Scientist: The target is a Rieske domain-containing protein from Bergeyella cardium, possibly just one domain of it: MSCFPKQYINFNLDLNFPSYNSLQHAGNWLYIDIDGSGTKGVIIYNKGTEFKIYDRNAPHLCPDENTTLEVIRDSSGFNKIHCKKDNSEWLLETGEPLKNTQVPPKTYRYTFENNILTVYN

The starting binder is a nanobody: QVQLVESGGGLVQPGGSLRLSCAASGFTFSDLELNWYRQVPGQGLEWVTSISKSGDTFYADSVKGRFTVSRDNPKSTVSLQMNSLKPEDTGVYYCMALVYDGAIKEHWGQGTQVTVSS

Predicted starting complex, target first:
């Protein structure tokens, strides 16, 4: 999508901090909206073997107040990423498109050392 | 809106003490996780200490045993007692509040200068 915002991604989280501590445990996620986390912030998900860091801008839509990605739990108990604008969905675990889109969410690289998560693009 | 204002900085000799204070307004203070950072010349921004909503404290290894963080919820303040100060503690000290508002967000103060020099 040509109107996807140009993102500057560069931030650190110390997972010893109470607010970030849950990210040390597999299955947990947080929404992060701090300096260096882009125009809508990110979803950070601990997959157990790695982290997944998803931009909260819907990858296939021009940004507005309804295009911020959220984590939802469906009736079967699976966690999905959801966009209110068009009810598009992705699998939280992998970013795989599930509904109303063929474009996965934008993801970011990271390093994780000494309980410090550094996220960048 | 959260507003954070630091005070208490100054010039002190090695081995001396200072007490920094950070006054918060515009939010329910008991909801804040509060942090101290410092900008040390030549080293960038460095985490110093945190105090949780419930009063649990956490310290960087470089300041353990010398610095004590505390909060006074009725007065909406967080304080940093700095003892046995060293030249390497010189820097601008910032108060930062973490608050959940649809996402975890940071609010920063303007900073206060601490200079440790003979």
């Amino acid at each position: 999508m040509s109107c996807f915002p140009k993102q500057y991604i560069n931030f650190n989280l110390d997972l010893n901090f109470p607010s970030y501590n849950s990210l040390q445990h597999a299955g947990n996620w947080l929404y992060i909206d701090i300096d260096g986390s882009g125009t809508k912030g990110v979803i950070i998900y601990n997959k157990g073997t790695e982290f997944k860091i998803y931009d909260r801008n819907a990858p296939h839509l021009c940004p507005d107040e309804n295009t911020t990605l959220e984590v939802i739990r469906d009736s079967s108990g699976f966690n999905k990423i959801h966009c209110k604008k068009d009810n598009s969905e992705w699998l939280l675990e992998t970013g795989e498109p599930l509904k109303n889109t063929q474009v996965p969410p934008k993801t970011y690289r990271y390093t994780f050392e000494n309980n410090i998560l550094t996220v960048y693009n | 809106q959260v507003q954070l204002v630091e005070s208490g900085g100054g010039l002190v000799q090695p081995g001396g003490s200072l007490r920094l204070s950070c006054a918060a307004s515009g939010f329910t203070f008991s909801d804040l996780e509060l942090n101290w950072y410092r900008q040390v010349p030549g080293q960038g921004l460095e985490w110093v200490t945190s105090i949780s909503k419930s009063g649990d404290t956490f310290y960087a290894d470089s300041v353990k045993g010398r610095f004590t963080v505390s909060r006074d919820n009725p007065k909406s303040t967080v304080s940093l007692q700095m003892n046995s100060l060293k030249p390497e503690d010189t820097g601008v000290y910032y108060c930062m509040a973490l608050v959940y508002d649809g996402a975890i967000k940071e609010h920063w103060g303007q900073g206060t200068q601490v200079t440790v020099s003979s």

How does it sit on the target?

Colleague: The structures and binding outcomes here are all computer predictions, not measurements. Numbering runs sequentially along each chain, without an antibody scheme.

The binder's CDR3 lies along a target strand. Its Ile104 makes backbone-to-backbone hydrogen bonds with target Tyr31 and Asp33, and packs against Ser19, Tyr20, Leu30 and Ile32. Around it, binder Leu98 meets target Tyr20, Ala103 meets Tyr31, Lys105 meets Asp33 and Glu106 meets Ile34.

Nearby, binder Glu33 in CDR1 hydrogen-bonds to the side chain and backbone of target Ser19, in a short helix. It also rests against target Pro18, as do Ser52 and Phe58 from CDR2, while framework Trp47 covers target Phe17.

Scientist: The first candidate carries Tyr100Asp, in CDR3. What happens?

Colleague: It is predicted to be beneficial. The tyrosine only grazes target Tyr31, and the aspartate has no lasting contact with the target, so contacts don't explain the gain. This becomes the best design so far, and Asp100 is carried forward.

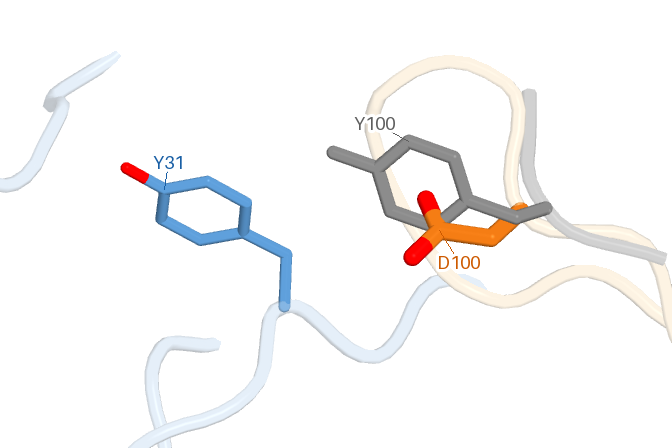
Tyr100Asp beside target Tyr31, with the old side chain in gray, the new one in orange and target residues in blue. Dashes in these pictures mark polar contacts in a single prediction; a bond that most other predictions lack is treated as absent in the text.

Scientist: What about Gly102Thr, in the same loop?

Colleague: That brings a large predicted loss. The glycine lies at the fringe of target Tyr31 and Arg56, and with threonine the model finds no reliable binding arrangement. Glycine can adopt backbone angles that other residues resist, which the loop may need here. Gly102 stays.

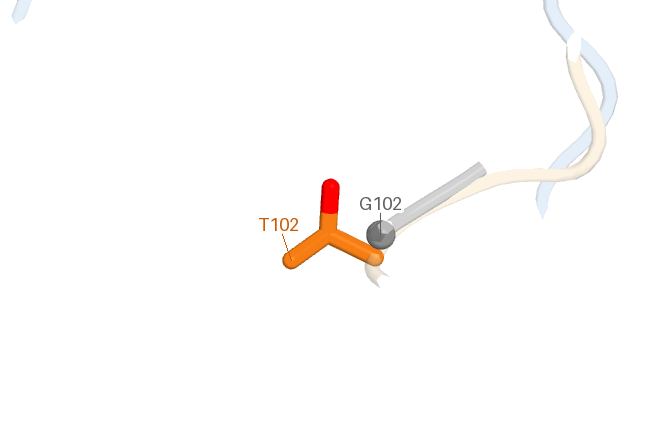
Gly102Thr, with no target residue near enough to be drawn.

Scientist: And Glu106Asp, further along CDR3?

Colleague: Predicted affinity increases. Aspartate keeps the contact with target Ile34 and adds a hydrogen bond to the backbone of target Asp35, although binder Ser52 loses its packing against Pro18. Being one carbon shorter may place the carboxylate better for that bond. Asp106 joins Asp100 in the best design so far.

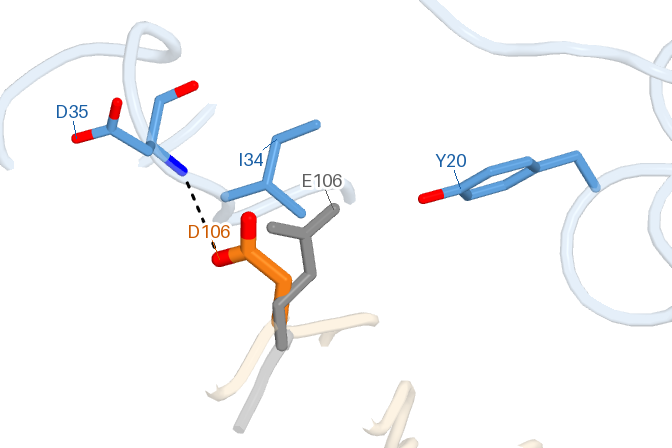
Glu106Asp with target Tyr20, Ile34 and Asp35.

Scientist: How does Glu33Asn, in CDR1, compare with that design?

Colleague: It is predicted to diminish binding sharply. Asparagine still hydrogen-bonds to target Ser19, but loses glutamate's bond to that residue's backbone and its packing against Pro18. Binder Ser52 returns to Pro18 without making up the difference. A shorter, uncharged side chain seems unable to do the whole job, so Glu33 is kept.

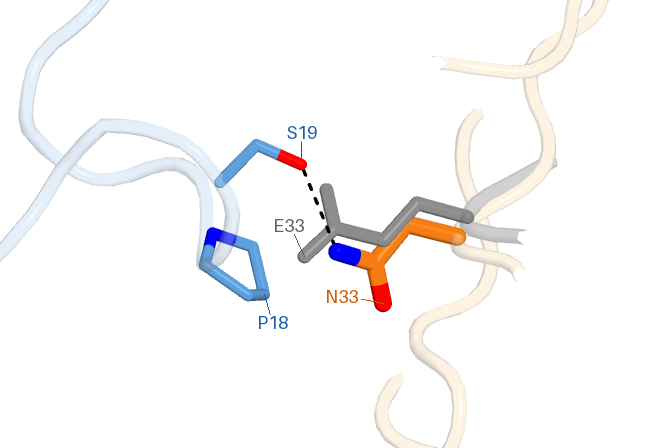
Glu33Asn with target Pro18 and Ser19.

Scientist: What does Gly102Trp do in CDR3?

Colleague: Predicted affinity falls steeply. Glycine just brushes target Tyr31, whereas the tryptophan version has no dependable placement on the target. Two quite different side chains now give the same result, suggesting that the loop needs glycine's flexibility or its lack of bulk.

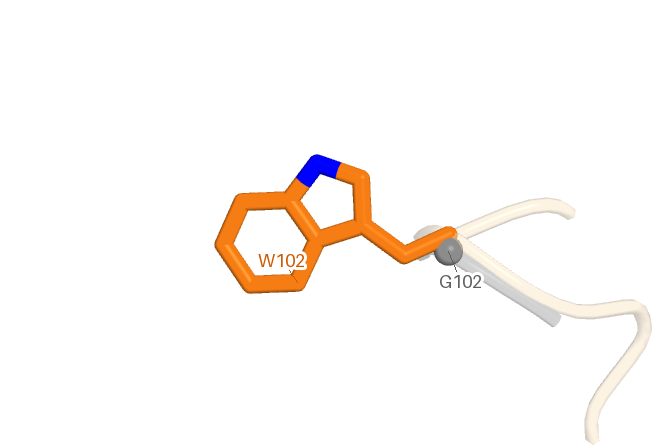
Gly102Trp, with no target residue within drawing range.

Scientist: Suppose the mutation is Leu98Asn, near the start of CDR3.

Colleague: That is predicted to be strongly deleterious. Leucine lies against the ring of target Tyr20, and with asparagine the complex becomes uncertain. The two are similar in size, but a polar amide is probably a poor substitute for a hydrophobic surface against that ring. Leu98 remains.

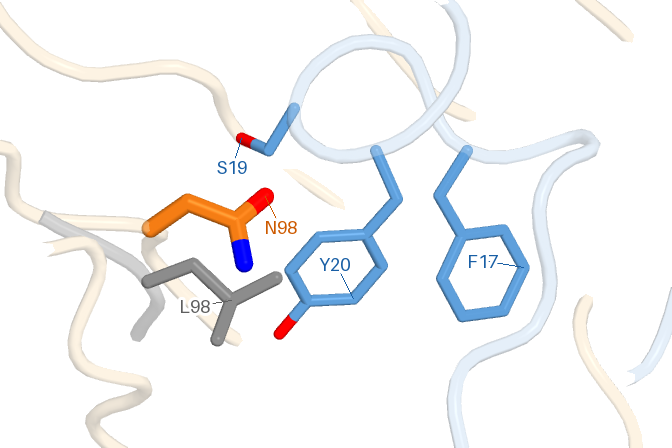
Leu98Asn with target Phe17, Ser19 and Tyr20.

Scientist: What about Ile104Leu, also in CDR3?

Colleague: The predicted loss is large. Leucine keeps the backbone bonds to target Tyr31 and Asp33 and still touches Ser19, Tyr20 and Ile32, but it loses Leu30. Binder Glu33 also gives up its Pro18 contact and its bond to the Ser19 backbone. Isoleucine branches nearer the backbone, which suits strands, and that shape may help seat the neighbouring contacts too. Ile104 is retained.

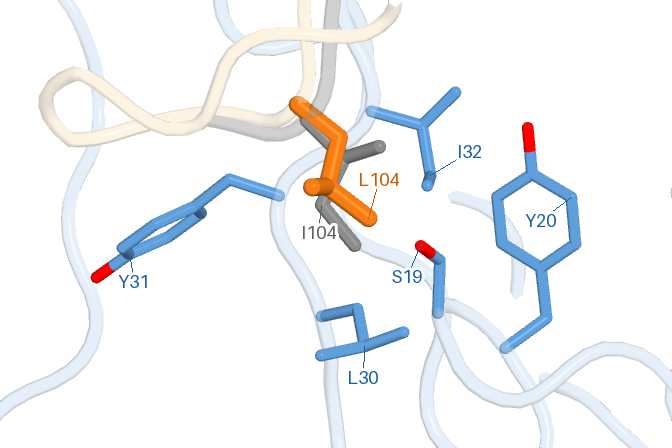
Ile104Leu with target Ser19, Tyr20, Leu30, Tyr31 and Ile32.

Scientist: Back at binder position 106, how does Asp106Asn fare?

Colleague: Binding is predicted to diminish greatly. Aspartate touches target Ile34 and bonds to the Asp35 backbone, while asparagine leaves the model unsure how the proteins meet. Their shapes are nearly identical, so the carboxylate, a stronger hydrogen-bond acceptor than an amide, is probably what matters.

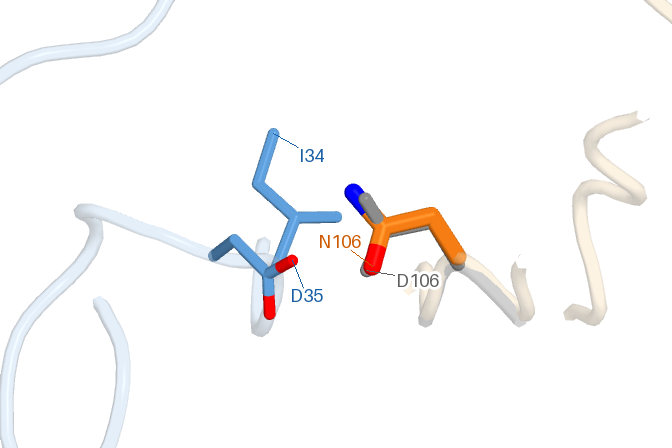
Asp106Asn with target Ile34 and Asp35.

Scientist: And Asp106Arg, which reverses the charge?

Colleague: This is a predicted loss, though milder than with asparagine. Arginine keeps the Ile34 contact and forms hydrogen bonds to target Tyr20 and the backbone of Asn12, but the bond to the Asp35 backbone is gone. Its long reach seems to find partial compensation, showing that new bonds need not improve a design. Asp106 stays.

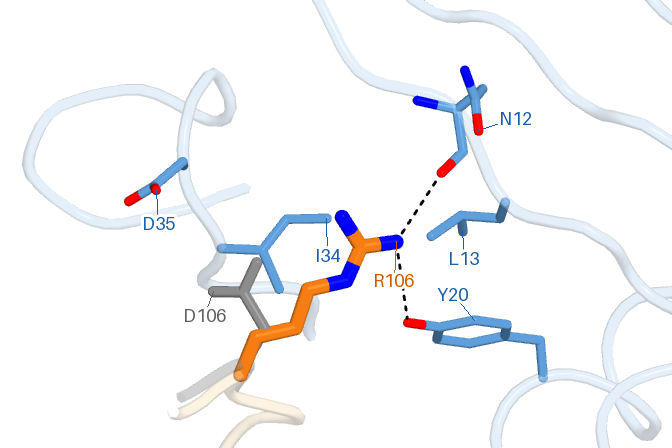
Asp106Arg with target Asn12, Leu13, Tyr20, Ile34 and Asp35.

Scientist: What is the outlook for Glu33Ile in CDR1?

Colleague: Predicted affinity drops heavily, and no trustworthy complex emerges. Isoleucine could in principle pack against target Pro18, but its side chain cannot make glutamate's hydrogen bonds to Ser19, a likely cause of the loss.

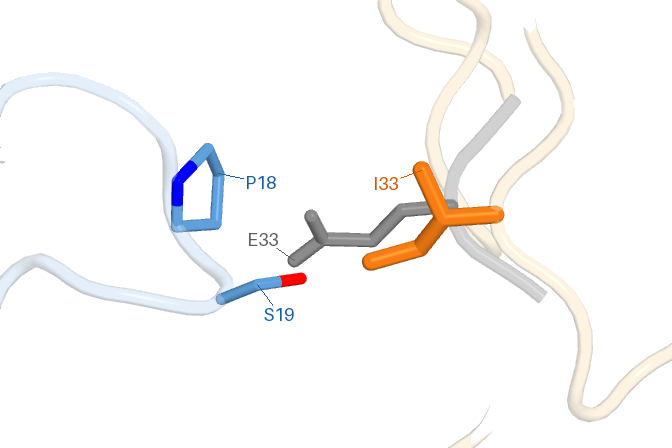
Glu33Ile with target Pro18 and Ser19.

Scientist: How about Asp106Ser in CDR3?

Colleague: It is predicted to be highly deleterious, and the binder's position becomes unclear. A short, neutral hydroxyl presumably cannot replace aspartate against target Ile34 and the Asp35 backbone. Of the residues tried here, the acidic ones do best.

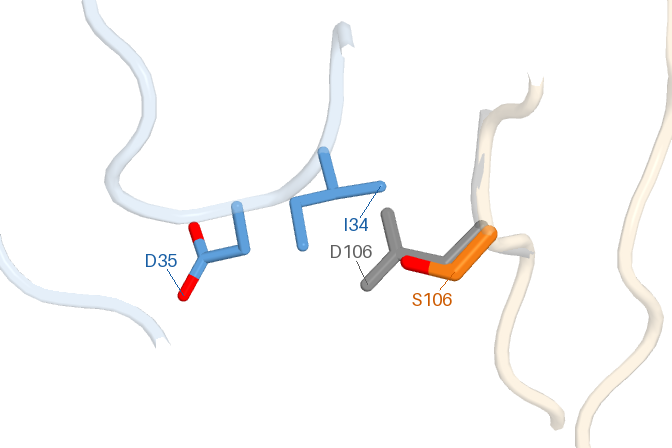
Asp106Ser laid onto the earlier design's pose, with target Ile34 and Asp35.

Scientist: The next candidate has Asn35Tyr, in the binder's CDR1.

Colleague: That is predicted to be neutral. Asparagine only skims target Phe17, whereas tyrosine packs against it, and binder Asp106 gains packing against target Asp35. There appears to be room for a ring, but the added contact brings no clear advantage, so the binder keeps Asn35.

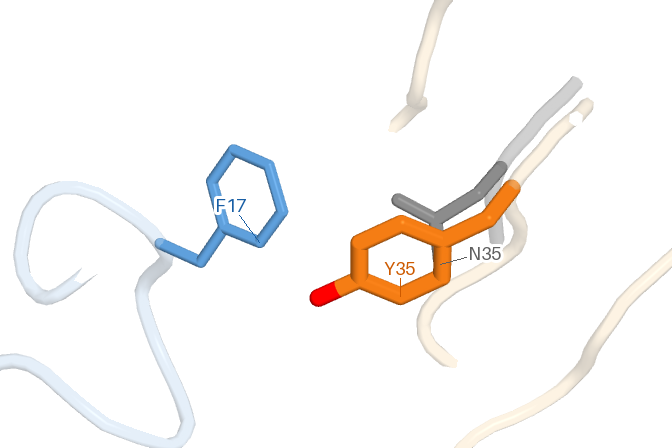
Asn35Tyr with target Phe17.

Scientist: What happens with Ile104Gly in CDR3?

Colleague: A large predicted loss, with no convincing bound arrangement. Glycine removes the side chain that fits among target Ser19, Tyr20, Leu30 and Ile32. It could still offer backbone bonds to Tyr31 and Asp33, but together with the leucine result, this suggests they need the right side chain behind them.

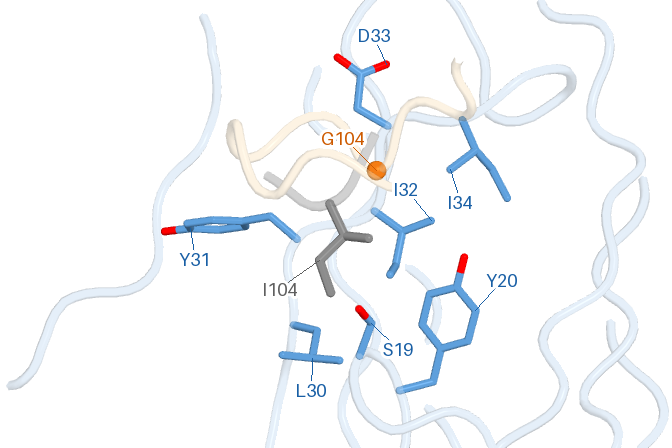
Ile104Gly laid onto the earlier design's pose, with target Ser19, Tyr20 and Leu30 through Ile34.

Scientist: Moving to CDR2, what about Ser50Trp?

Colleague: It is predicted to diminish binding. Serine makes only glancing contact with target Phe17. Tryptophan packs against Pro18 instead, and binder Asp106 gains contact with target Asp35. Those additions don't account for a loss, though such a large ring may be awkward to accommodate. The mutation is not kept.

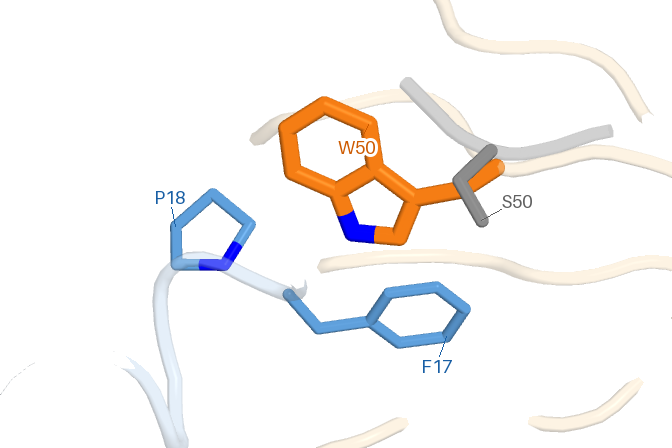
Ser50Trp with target Phe17 and Pro18.

Scientist: And Glu33Gln, in CDR1?

Colleague: Predicted affinity decreases drastically, and the model cannot place the binder with confidence. Glutamine has glutamate's length and can form hydrogen bonds, so reach alone seems insufficient. The charged carboxylate is probably what suits the hydroxyl and backbone of target Ser19.

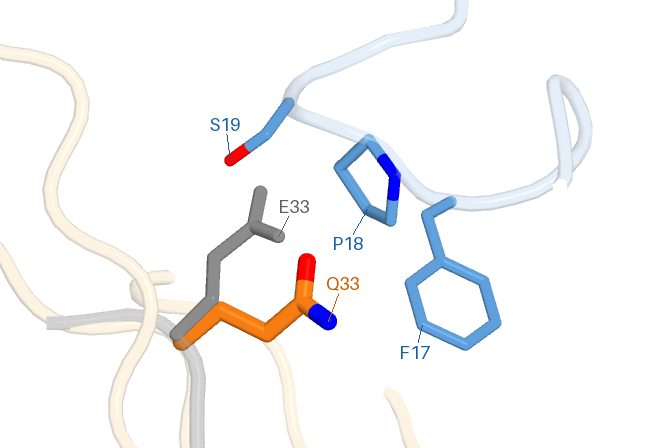
Glu33Gln laid onto the earlier design's pose, with target Phe17, Pro18 and Ser19.

Scientist: How does Leu98Val do in CDR3?

Colleague: It is predicted to be severely deleterious. Where leucine presses against target Tyr20, the shorter valine makes only faint contact with Tyr20 and Ser19. Taken with the asparagine result, this suggests the position needs both hydrophobic character and enough length.

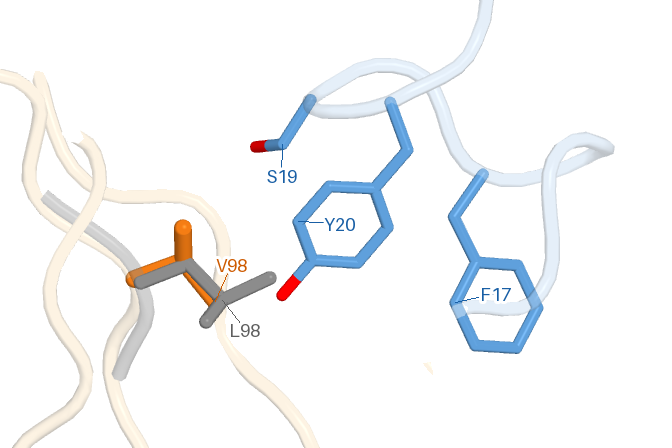
Leu98Val with target Phe17, Ser19 and Tyr20.

Scientist: What about Ser50Asn in CDR2?

Colleague: That is predicted to boost binding greatly. Serine brushes target Phe17, and asparagine only lightly touches Phe17 and Pro18. The clearer changes are in its binder neighbours: Asn35 now packs against Phe17, and Ser52 against Pro18. A modest increase in size may settle this patch in a way that tryptophan cannot. Asn50 joins Asp100 and Asp106 in the best design so far.

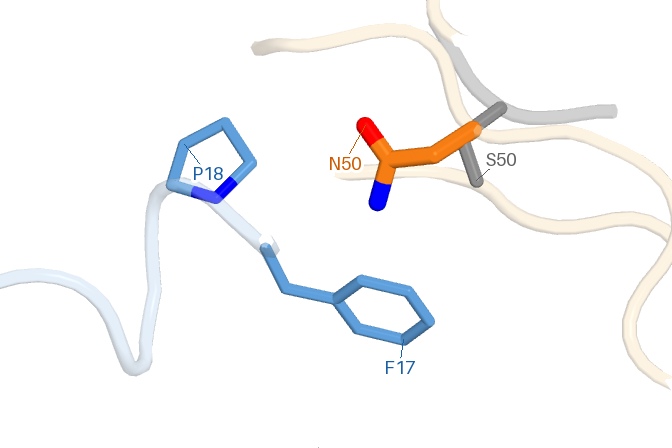
Ser50Asn with target Phe17 and Pro18.

Scientist: On that background, what does Glu33Leu do in CDR1?

Colleague: It gives a large predicted loss and no reliable complex. In this design, glutamate packs against target Pro18 and Ser19 as well as hydrogen-bonding to Ser19. Leucine offers only a hydrophobic surface, and like every replacement tried here it lacks the carboxylate. Glu33 stays.

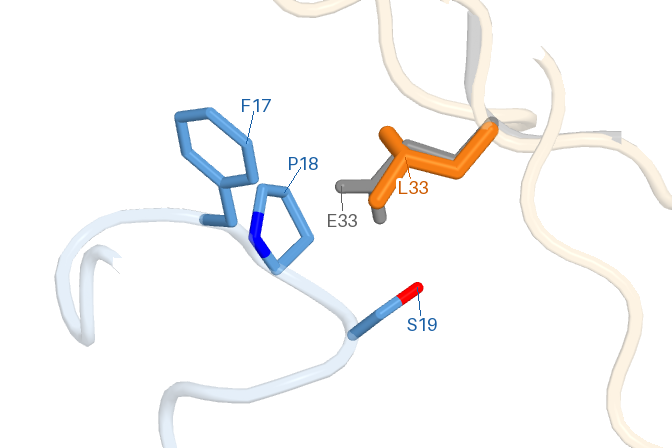
Glu33Leu laid onto the earlier design's pose, with target Phe17, Pro18 and Ser19.

Scientist: Which design comes out best overall?

Colleague: The one with Ser50Asn + Tyr100Asp + Glu106Asp. It is predicted to bind far better than the starting design, and its interface is modelled with confidence. Its sequence is: QVQLVESGGGLVQPGGSLRLSCAASGFTFSDLELNWYRQVPGQGLEWVTNISKSGDTFYADSVKGRFTVSRDNPKSTVSLQMNSLKPEDTGVYYCMALVDDGAIKDHWGQGTQVTVSS

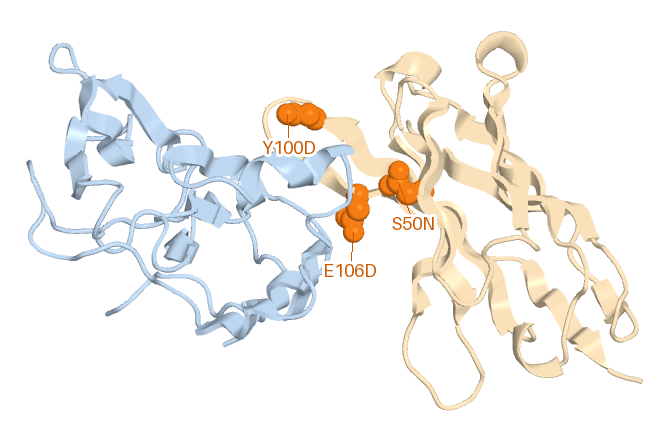
The whole final complex, with the target in pale blue, the binder in pale orange and the side chains that differ from the start as orange spheres.

Scientist: So what does this target want from a binder?

Colleague: The predictions favor a closely fitted hydrophobic core with an acidic residue on either side. Binder Ile104 fits among target Ser19, Tyr20, Leu30 and Ile32 while its backbone pairs with the strand, and Leu98 reaches Tyr20. Binder Glu33 bonds to target Ser19, and Asp106 to the backbone of target Asp35, favored even though the two aspartates bring like charges close together.

Around target Phe17 and Pro18, the favored design keeps binder Asn35, Trp47, Ser52 and Phe58, with a modestly sized asparagine at position 50. In CDR3, the predictions prefer glycine at 102, and aspartate over tyrosine at 100 for reasons the contacts leave open.

They argue against removing either carboxylate at 33 or 106, even for the matching amide, against reshaping or shrinking the side chains at 98 and 104, and against adding a side chain at 102. Extra aromatic bulk is not rewarded either: it is predicted to be neutral at binder position 35 and deleterious at 50.